The target is an N-acetyltransferase domain-containing protein.

Target sequence: MMGVNKRVFHTDRLQFRKYTMDDLPFYASLWGDEKVMRYIGNGTLKTFMQCKKSLEERVLSNYKNGLGLFVMIEKETGIRIGHAGLVKQKVDGKEEIEIGYWLLPKYWGKGYAKEAAAAFRDYGFQALQMNKLISLINPNHPASIFVARKTGLSYEKTTSFHEMDVLVYSIKRVG

Starting binder: VSGSFSPGVSLSDFDSEEEMEDVYEEAKEIIASLTNGRLKRELKRAYKNFKEEVEEFLEENSQ

Structure prediction before any mutation:
């Protein structure tokens, strides 16, 4: 069996599960939200067909390696509120594993981002035996530095990624 | 190009005024280390806006 773990999977307030294609409308709703997308890439919204391709090729296909994005569910309500996970990125010619998280704006300001980031940091180090994890931060959203700091990441460099400037924060596994 | 982003944080997520200031000061140090003048000016504007947001947030929540 692959090292995929369904249950990195809950924290105090959050539950995570794999996407299926039945979740496509929810996945597309994240990529269609202007506030969510302001700080992702160049801020361009994805079409529904682009979302379908992305979900199939970049999310579902990575679960066999323990990577990909997982649906984030608020335990108290059972509502899907975002997603988080570990994503392969190539930064300055090197393969890296990024901790990624996205929340619908209604759920910002509740500490969910740092809760999710910490959970996937631990999953990456403990379950997947990763040696290093990164965060890529849009410099126009300095508040994101807070989550990196709370997750134990330190500033590494500022670089160009997909023709945009990003702050690179990183953490290496101890021991 | 997915997964390289961190949307989902607002000023209400910070633990304290001190942590907000720590983030701002760290951002200033990063900007100061940059050698590209145009990039430096662009980021200074973004971080000035962040400082103003922090000030407004603290003013509104000090009541």
């Amino acid at each position: 069996m692959m090292g995929v773990n369904k249950r990195v999977f809950h924290t105090d307030r959050l539950q995570f599960r794999k996407y299926t294609m039945d979740d496509l409308p929810f996945y597309a709703s994240l990529w269609g939200d202007e506030k969510v997308m302001r700080y992702i890439g160049n801020g361009t919204l994805k079409t529904f067909m682009q979302c379908k391709k992305s979900l199939e090729e970049r999310v579902l296909s990575n679960y066999k390696n323990g990577l990909g994005l997982f649906v984030m569910i608020e335990k108290e309500t059972g509502i899907r509120i975002g997603h988080a996970g570990l994503v392969k990125q190539k930064v300055d010619g090197k393969e890296e594993i990024e901790i990624g998280y996205w929340l619908l704006p209604k759920y910002w300001g509740k500490g969910y981002a740092k809760e999710a980031a910490a959970a996937f940091r631990d999953y990456g180090f403990q379950a997947l035996q990763m040696n290093k994890l990164i965060s890529l931060i849009n410099p126009n959203h300095p508040a994101s530095i807070f989550v990196a700091r709370k997750t134990g990441l330190s500033y590494e460099k500022t670089t160009s990624f997909h023709e945009m400037d990003v702050l690179v924060y990183s953490i290496k596994r101890v021991g | 190009v997915s997964g390289s982003f961190s949307p989902g944080v607002s000023l209400s997520d910070f633990d304290s005024e001190e942590e907000m200031e720590d983030v701002y000061e760290e951002a200033k140090e990063i900007i100061a280390s940059l050698t590209n003048g145009r990039l430096k000016r662009e980021l200074k504007r973004a971080y000035k806006n962040f400082k103003e947001e922090v000030e407004e947030f603290l003013e509104e929540n000090s009541q």

Nothing here is measured in a lab: every structure and every outcome is a computed prediction.

## Round 1

How would you describe the predicted impact of G3M, S12Y and E19Y on binding? Strongly negative against the starting design, our first incumbent. Binder Gly3 only grazes the target, while Ser12 rests on target Gly109 and Glu19 on target Phe146. All three positions gain bulk, which may crowd the interface, but the variant has no reliable pose to check.

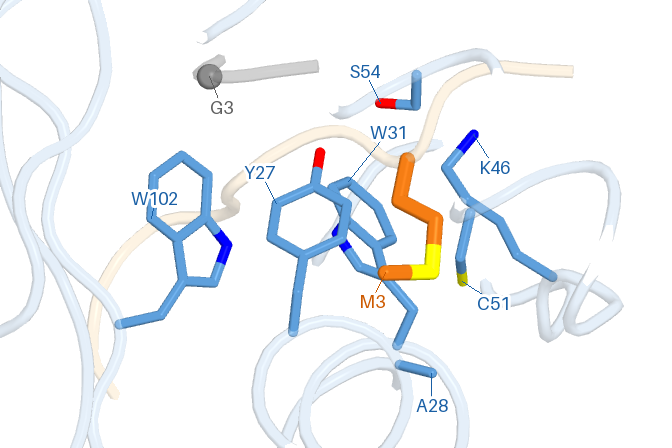
G3M, with the variant laid onto the earlier pose near target Trp31, Lys46 and Trp102; in close-ups, old side chains are gray, new ones orange and target residues blue. Only one of the repeated predictions is pictured each time, with dashes for its possible hydrogen bonds; the discussion ignores those that don't recur across predictions.

## Round 2

Do S12L, D13P and L43Y weaken or strengthen the modelled association? They weaken it greatly, leaving no dependable pose. Binder Asp13 hydrogen-bonds to the backbone of target Gly109, Lys110 and Gly111, which proline's side chain cannot do. That is a plausible cause, though the binder's contacts from Ser12 to target Gly109 and Leu43 to target Pro139 are also at stake.

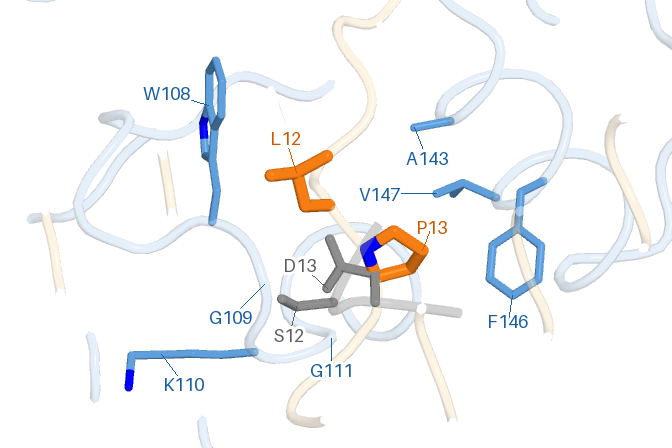
D13P and S12L beside target Gly109, Lys110 and Gly111.

## Round 3

True or false: a variant with G8F, E26Y and L43W is predicted to outperform the incumbent. False, it falls far behind and cannot be placed with confidence. Binder Glu26, in the first helix, forms a salt bridge with target Arg149 and a hydrogen bond with target Tyr169. Tyrosine gives up that charge, while the rings at binder positions 8 and 43 may need more room than exists.

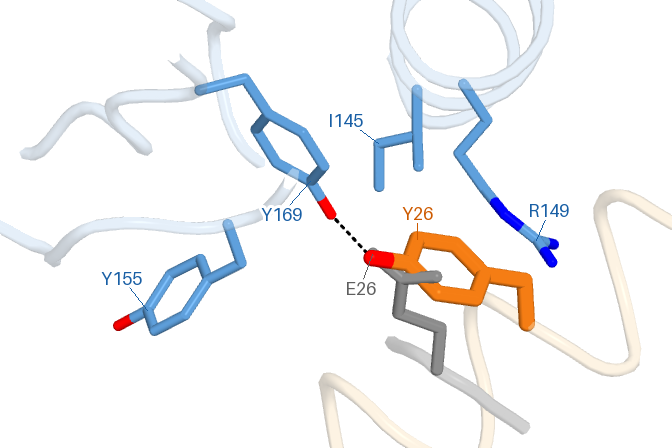
E26Y among target Ile145, Arg149, Tyr155 and Tyr169.

## Round 4

Would F5H, F14N and L43F be worth keeping? No, predicted binding declines sharply, and the pose becomes uncertain. In the binder's opening loop, Phe5 lies against target Tyr39, Ile40 and Gly41, and Phe14 against target Ala143 and Phe146. Asparagine may cover the latter, nonpolar patch poorly. Every aromatic tried at binder position 43 has now fared badly, though never alone.

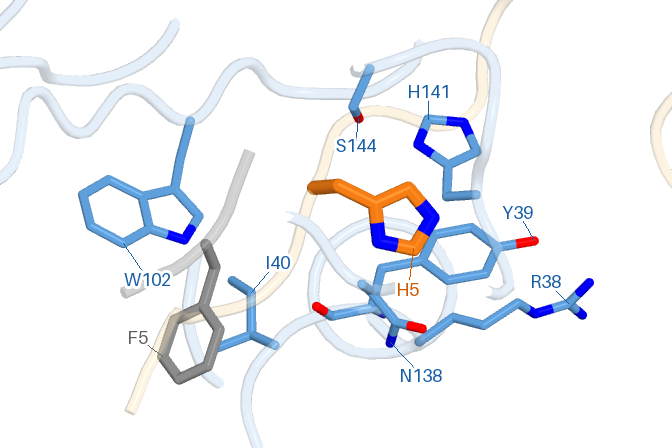
F5H, with the variant laid onto the earlier pose near target Tyr39, Ile40 and Trp102.

## Round 5

Does P7N improve, impair or maintain predicted binding? It improves it, and the variant becomes the incumbent. Binder Pro7 packs against target Val36, Ile40 and Trp102 and makes a backbone hydrogen bond with target Leu103. Asn7 keeps that bond, adds a backbone pairing with target Tyr101, and hydrogen-bonds to the backbone of target Lys35 and Val36. Unlike proline, asparagine has hydrogen-bond donors in both backbone and side chain, which probably explains the gain from this lone swap.

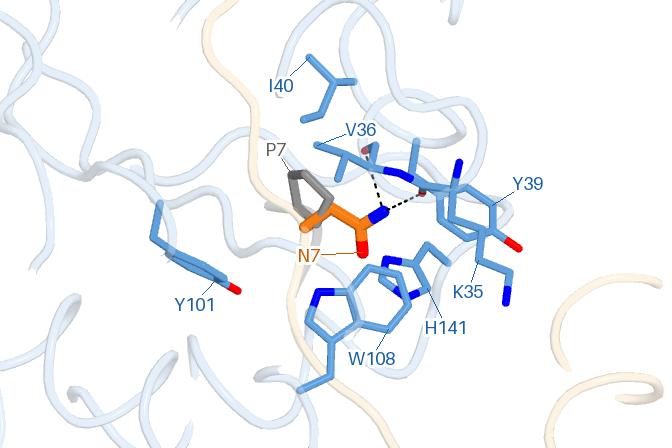
P7N beside target Lys35, Val36, Ile40 and Tyr101.

## Round 6

What is the expected impact of V1I, D13H and I30Y? Very negative, with no trustworthy pose. Binder Val1 touches the target at the chain's tip, and Ile30 nestles against target Tyr155, Leu167 and Tyr169, where tyrosine may be too large. Histidine also removes the binder Asp13 carboxylate, a natural partner for the backbone NH groups of the target's Gly109 loop.

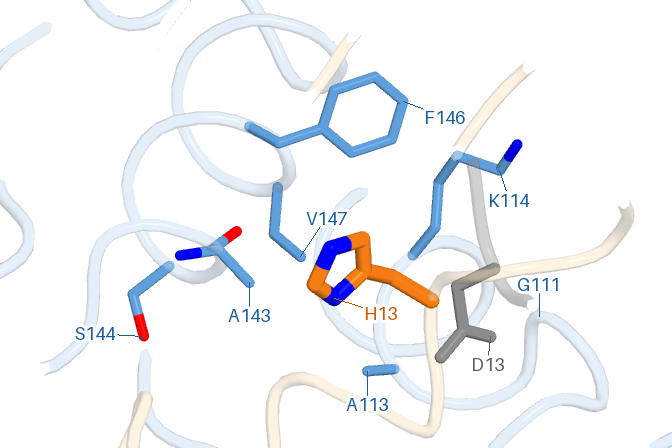
D13H near target Gly111, Ala113 and Lys114.

## Round 7

Do G8A, E26F and I30H weaken or strengthen the predicted association? They weaken it severely, and no clear pose emerges. Phenylalanine cannot reproduce binder Glu26's salt bridge, and histidine brings polarity to binder Ile30's hydrophobic seat. Binder Gly8 scarcely meets target Leu103 and Trp108, but its flexibility could matter to the loop.

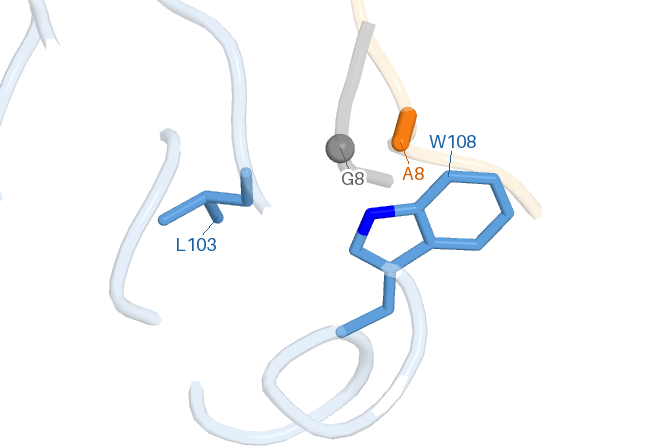
G8A, with the variant laid onto the earlier pose near target Leu103 and Trp108.

## Round 8

True or false: E19Q, I30M and R38M together should beat the incumbent in predicted binding. False, the variant trails badly and lacks a convincing pose. Two salt bridges lose their charged binder partner: Glu19 with target Lys150, and Arg38 with target Asp165. Methionine also reshapes binder position 30, so the blame cannot be divided.

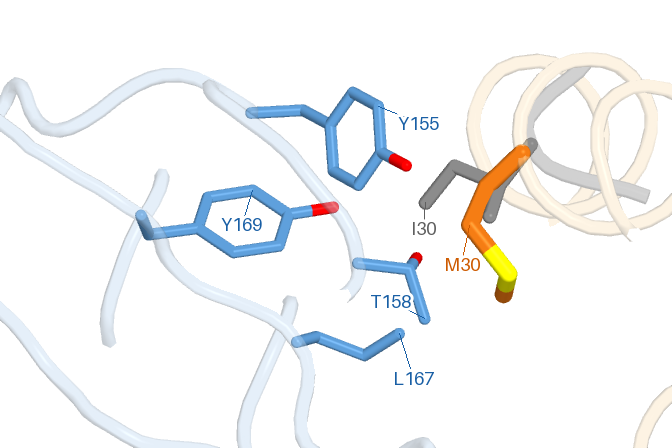
I30M among target Tyr155, Thr158, Leu167 and Tyr169.

## Round 9

Would F5S, L39A and A46G be worth adopting? Yes, predicted binding improves, and all three enter the incumbent. Binder Phe5 had packed against target residues including Ile40, Leu136 and Phe161; Ser5 instead hydrogen-bonds to the backbone of target Leu136 and Asn138. In the binder's second helix, Ala39 still touches target Asp165, while Gly46 largely lets go of target Asn140. Smaller side chains may let the binder settle more comfortably, but no single swap can claim the gain.

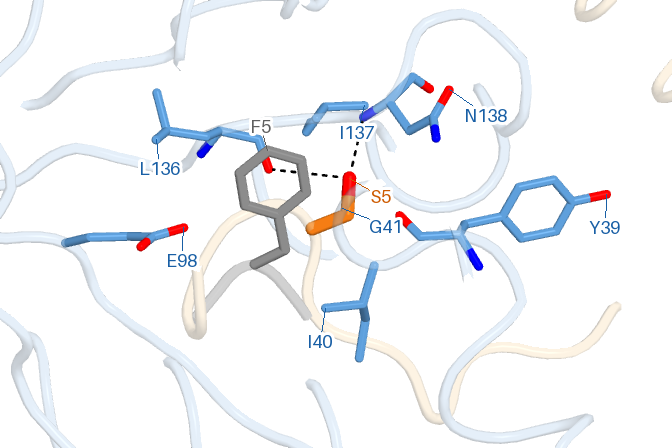
F5S near target Ile40, Leu136 and Asn138.

## Round 10

Do D15E, E26D and A39V improve, impair or maintain modelled binding? They impair it. On the binder, Glu15 still pairs with target Lys114, Asp26 keeps its bonds to target Arg149 and Tyr169, and Val39 adds contact with target Thr158. Binder Ser5 loses a backbone pairing with target Leu136, but the contacts offer no clear explanation for the decline.

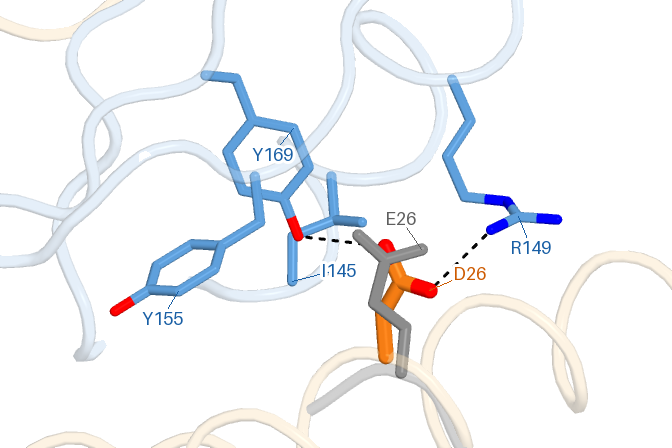
E26D beside target Ile145, Arg149 and Tyr169.

## Round 11

How would you describe the predicted effect of S5E, F14V and E26R? Heavily negative, with the pose unresolved. Arginine at binder position 26 would face target Arg149, likely turning attraction into repulsion. Binder Val14 offers less surface to target Phe146, and Glu5 brings a charge where serine bonded to the target's backbone.

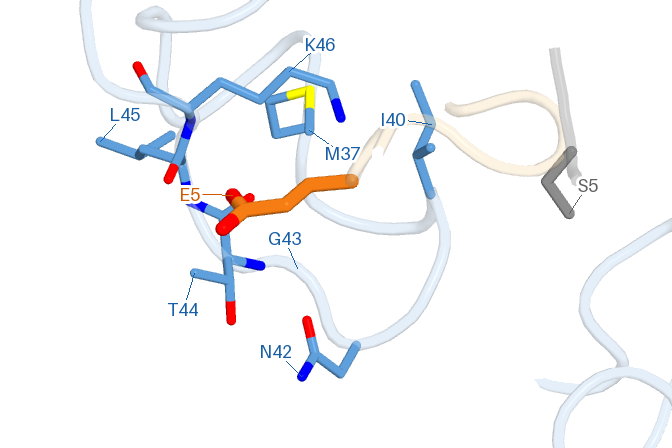
S5E, with the variant laid onto the earlier pose near target Met37, Ile40 and Lys46.

## Round 12

Do N7Y, F14H and E42Q weaken or strengthen the computed association? They weaken it considerably. Binder Tyr7 lies against target Trp108, His141 and Ala143, abandoning asparagine's hydrogen bonds to target Val36, Tyr101 and Leu103. Binder His14 loses hold of target Phe146. Binder Gln42 removes a like-charge encounter with target Asp165, but any benefit seems outweighed.

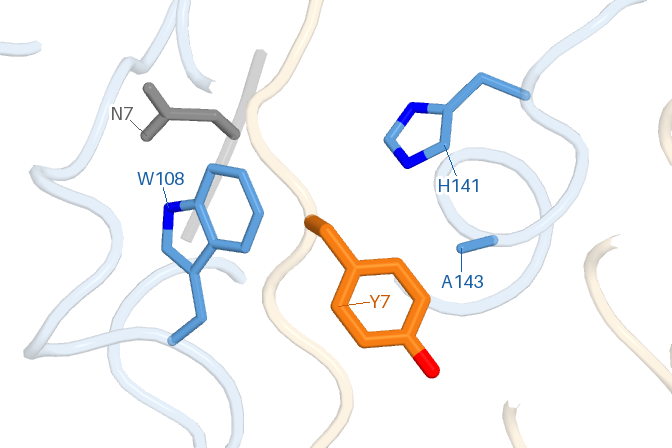
N7Y, with the old binder laid onto the new pose near target Trp108, His141 and Ala143.

## Round 13

True or false: E19D is predicted to outperform the incumbent. False, the two roughly tie, and the incumbent stays. Like glutamate, binder Asp19 packs against target Phe146 and pairs with target Lys150, so either acid seems to serve. Binder Ser5's backbone pairing with target Leu136 disappears here too, suggesting that its loss alone does not explain round 10.

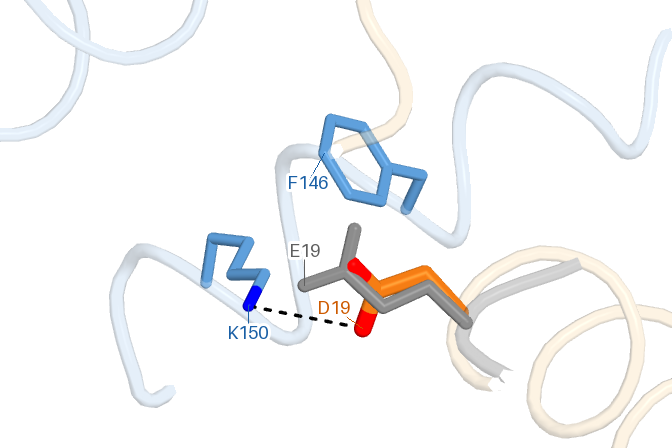
E19D beside target Phe146 and Lys150.

## Round 14

Would S6G, V23A and R45K be worth keeping? No, predicted binding drops steeply. On the binder, Ser6 had hydrogen-bonded to target Tyr101's backbone, Val23 had packed against target Ile145 and Phe146, and Arg45 had hydrogen-bonded to target Asn140. Each replacement only brushes the target, so the losses may add up.

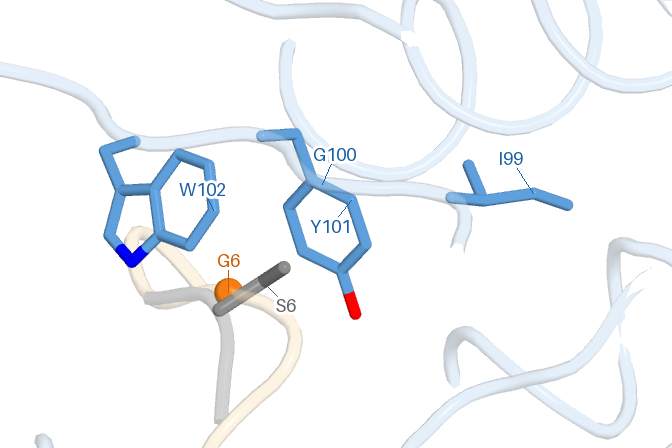
S6G near target Gly100, Tyr101 and Trp102.

## Round 15

Do D13N, D15N and E26D improve, impair or maintain expected binding? They impair it greatly, and no firm pose is found. The asparagines preserve shape but remove charge from binder Asp13, at the target's Gly109 loop, and Asp15, opposite target Lys114. This hints that charge matters there, although E26D also appeared in round 10's weaker variant.

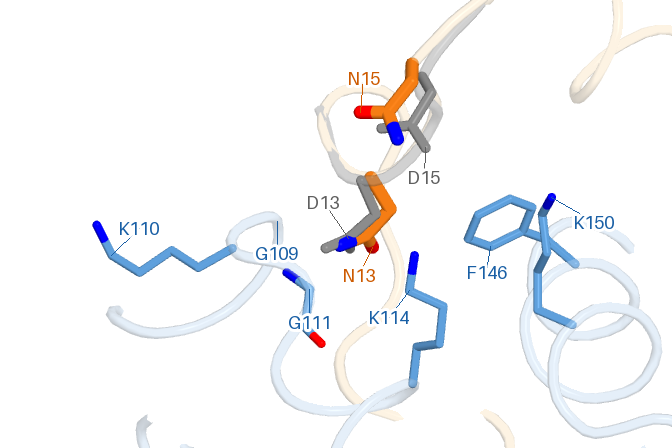
D13N and D15N near target Gly109, Lys110, Gly111 and Lys114.

## Round 16

What is the predicted impact of S5Q, N7S and K44E? Positive, and the variant becomes the incumbent. Binder Gln5 trades serine's hydrogen bonds for one to target Gly41's backbone, packs against target Ile40 and Leu136, and bonds through its own backbone to target Glu98 and Trp102. Binder Ser7 keeps asparagine's bond to target Val36 and pairs backbones with both target Tyr101 and Leu103. Binder position 44 has no lasting target contact before or after. A better-seated loop is the likely reason, though no swap is isolated.

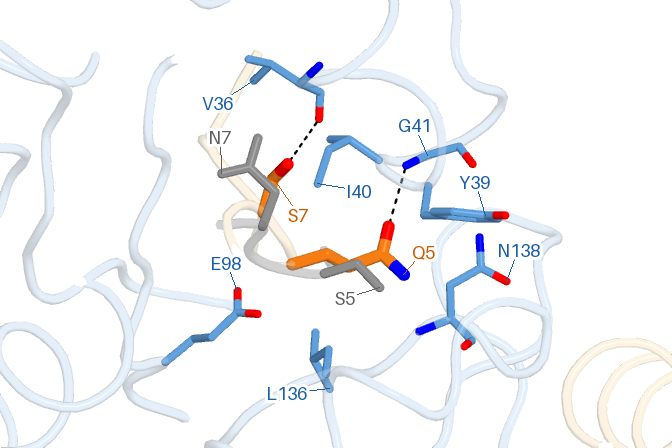
S5Q and N7S near target Val36, Ile40, Gly41, Glu98 and Leu136.

## The overall best

The round 16 design is predicted to bind far better than the start, with a confidently modelled interface. Its net swaps are F5Q, P7S, L39A, K44E and A46G.

Final binder: VSGSQSSGVSLSDFDSEEEMEDVYEEAKEIIASLTNGRAKRELERGYKNFKEEVEEFLEENSQ

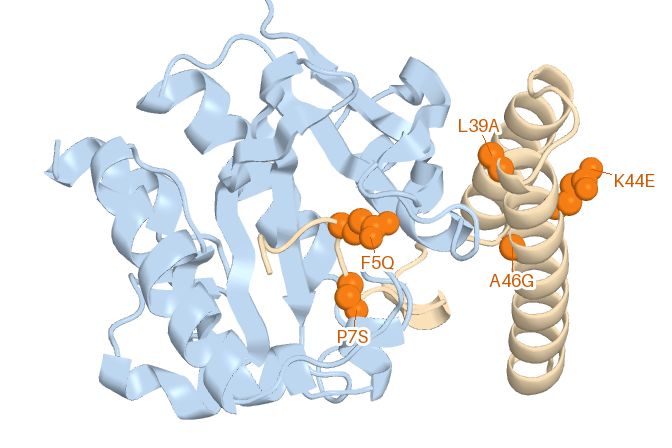
The whole final complex, with the target pale blue, the binder pale orange and side chains that differ from the start as orange spheres.

## What does this target want from a binder?

The predictions favor an opening loop that hydrogen-bonds to the target's backbone. Binder position 7 gives the clearest evidence: asparagine beats proline on its own, and serine features in the best design. Glutamine or serine suits binder position 5, alongside Ser6.

They also favor keeping the binder's acids: Asp13 at the target's Gly109 loop, Asp15 by target Lys114 and Lys150, either acid at 19 by target Lys150, and Asp22 and Glu26 by target Arg149. Hydrophobic support comes from binder Phe14 and Val23 on target Phe146, Ile30 on target Tyr155 and Leu167, Leu43 on target Pro139, and Phe50 on target Pro142. Binder Arg38 and Arg45 add polar links to target Asp165 and Asn140.

The predictions discourage removing those acidic charges, shrinking binder Phe14 or Val23, and placing aromatic rings at binder positions 7, 8, 26, 30 or 43. These warnings come from combined swaps, so each is tentative for any single position.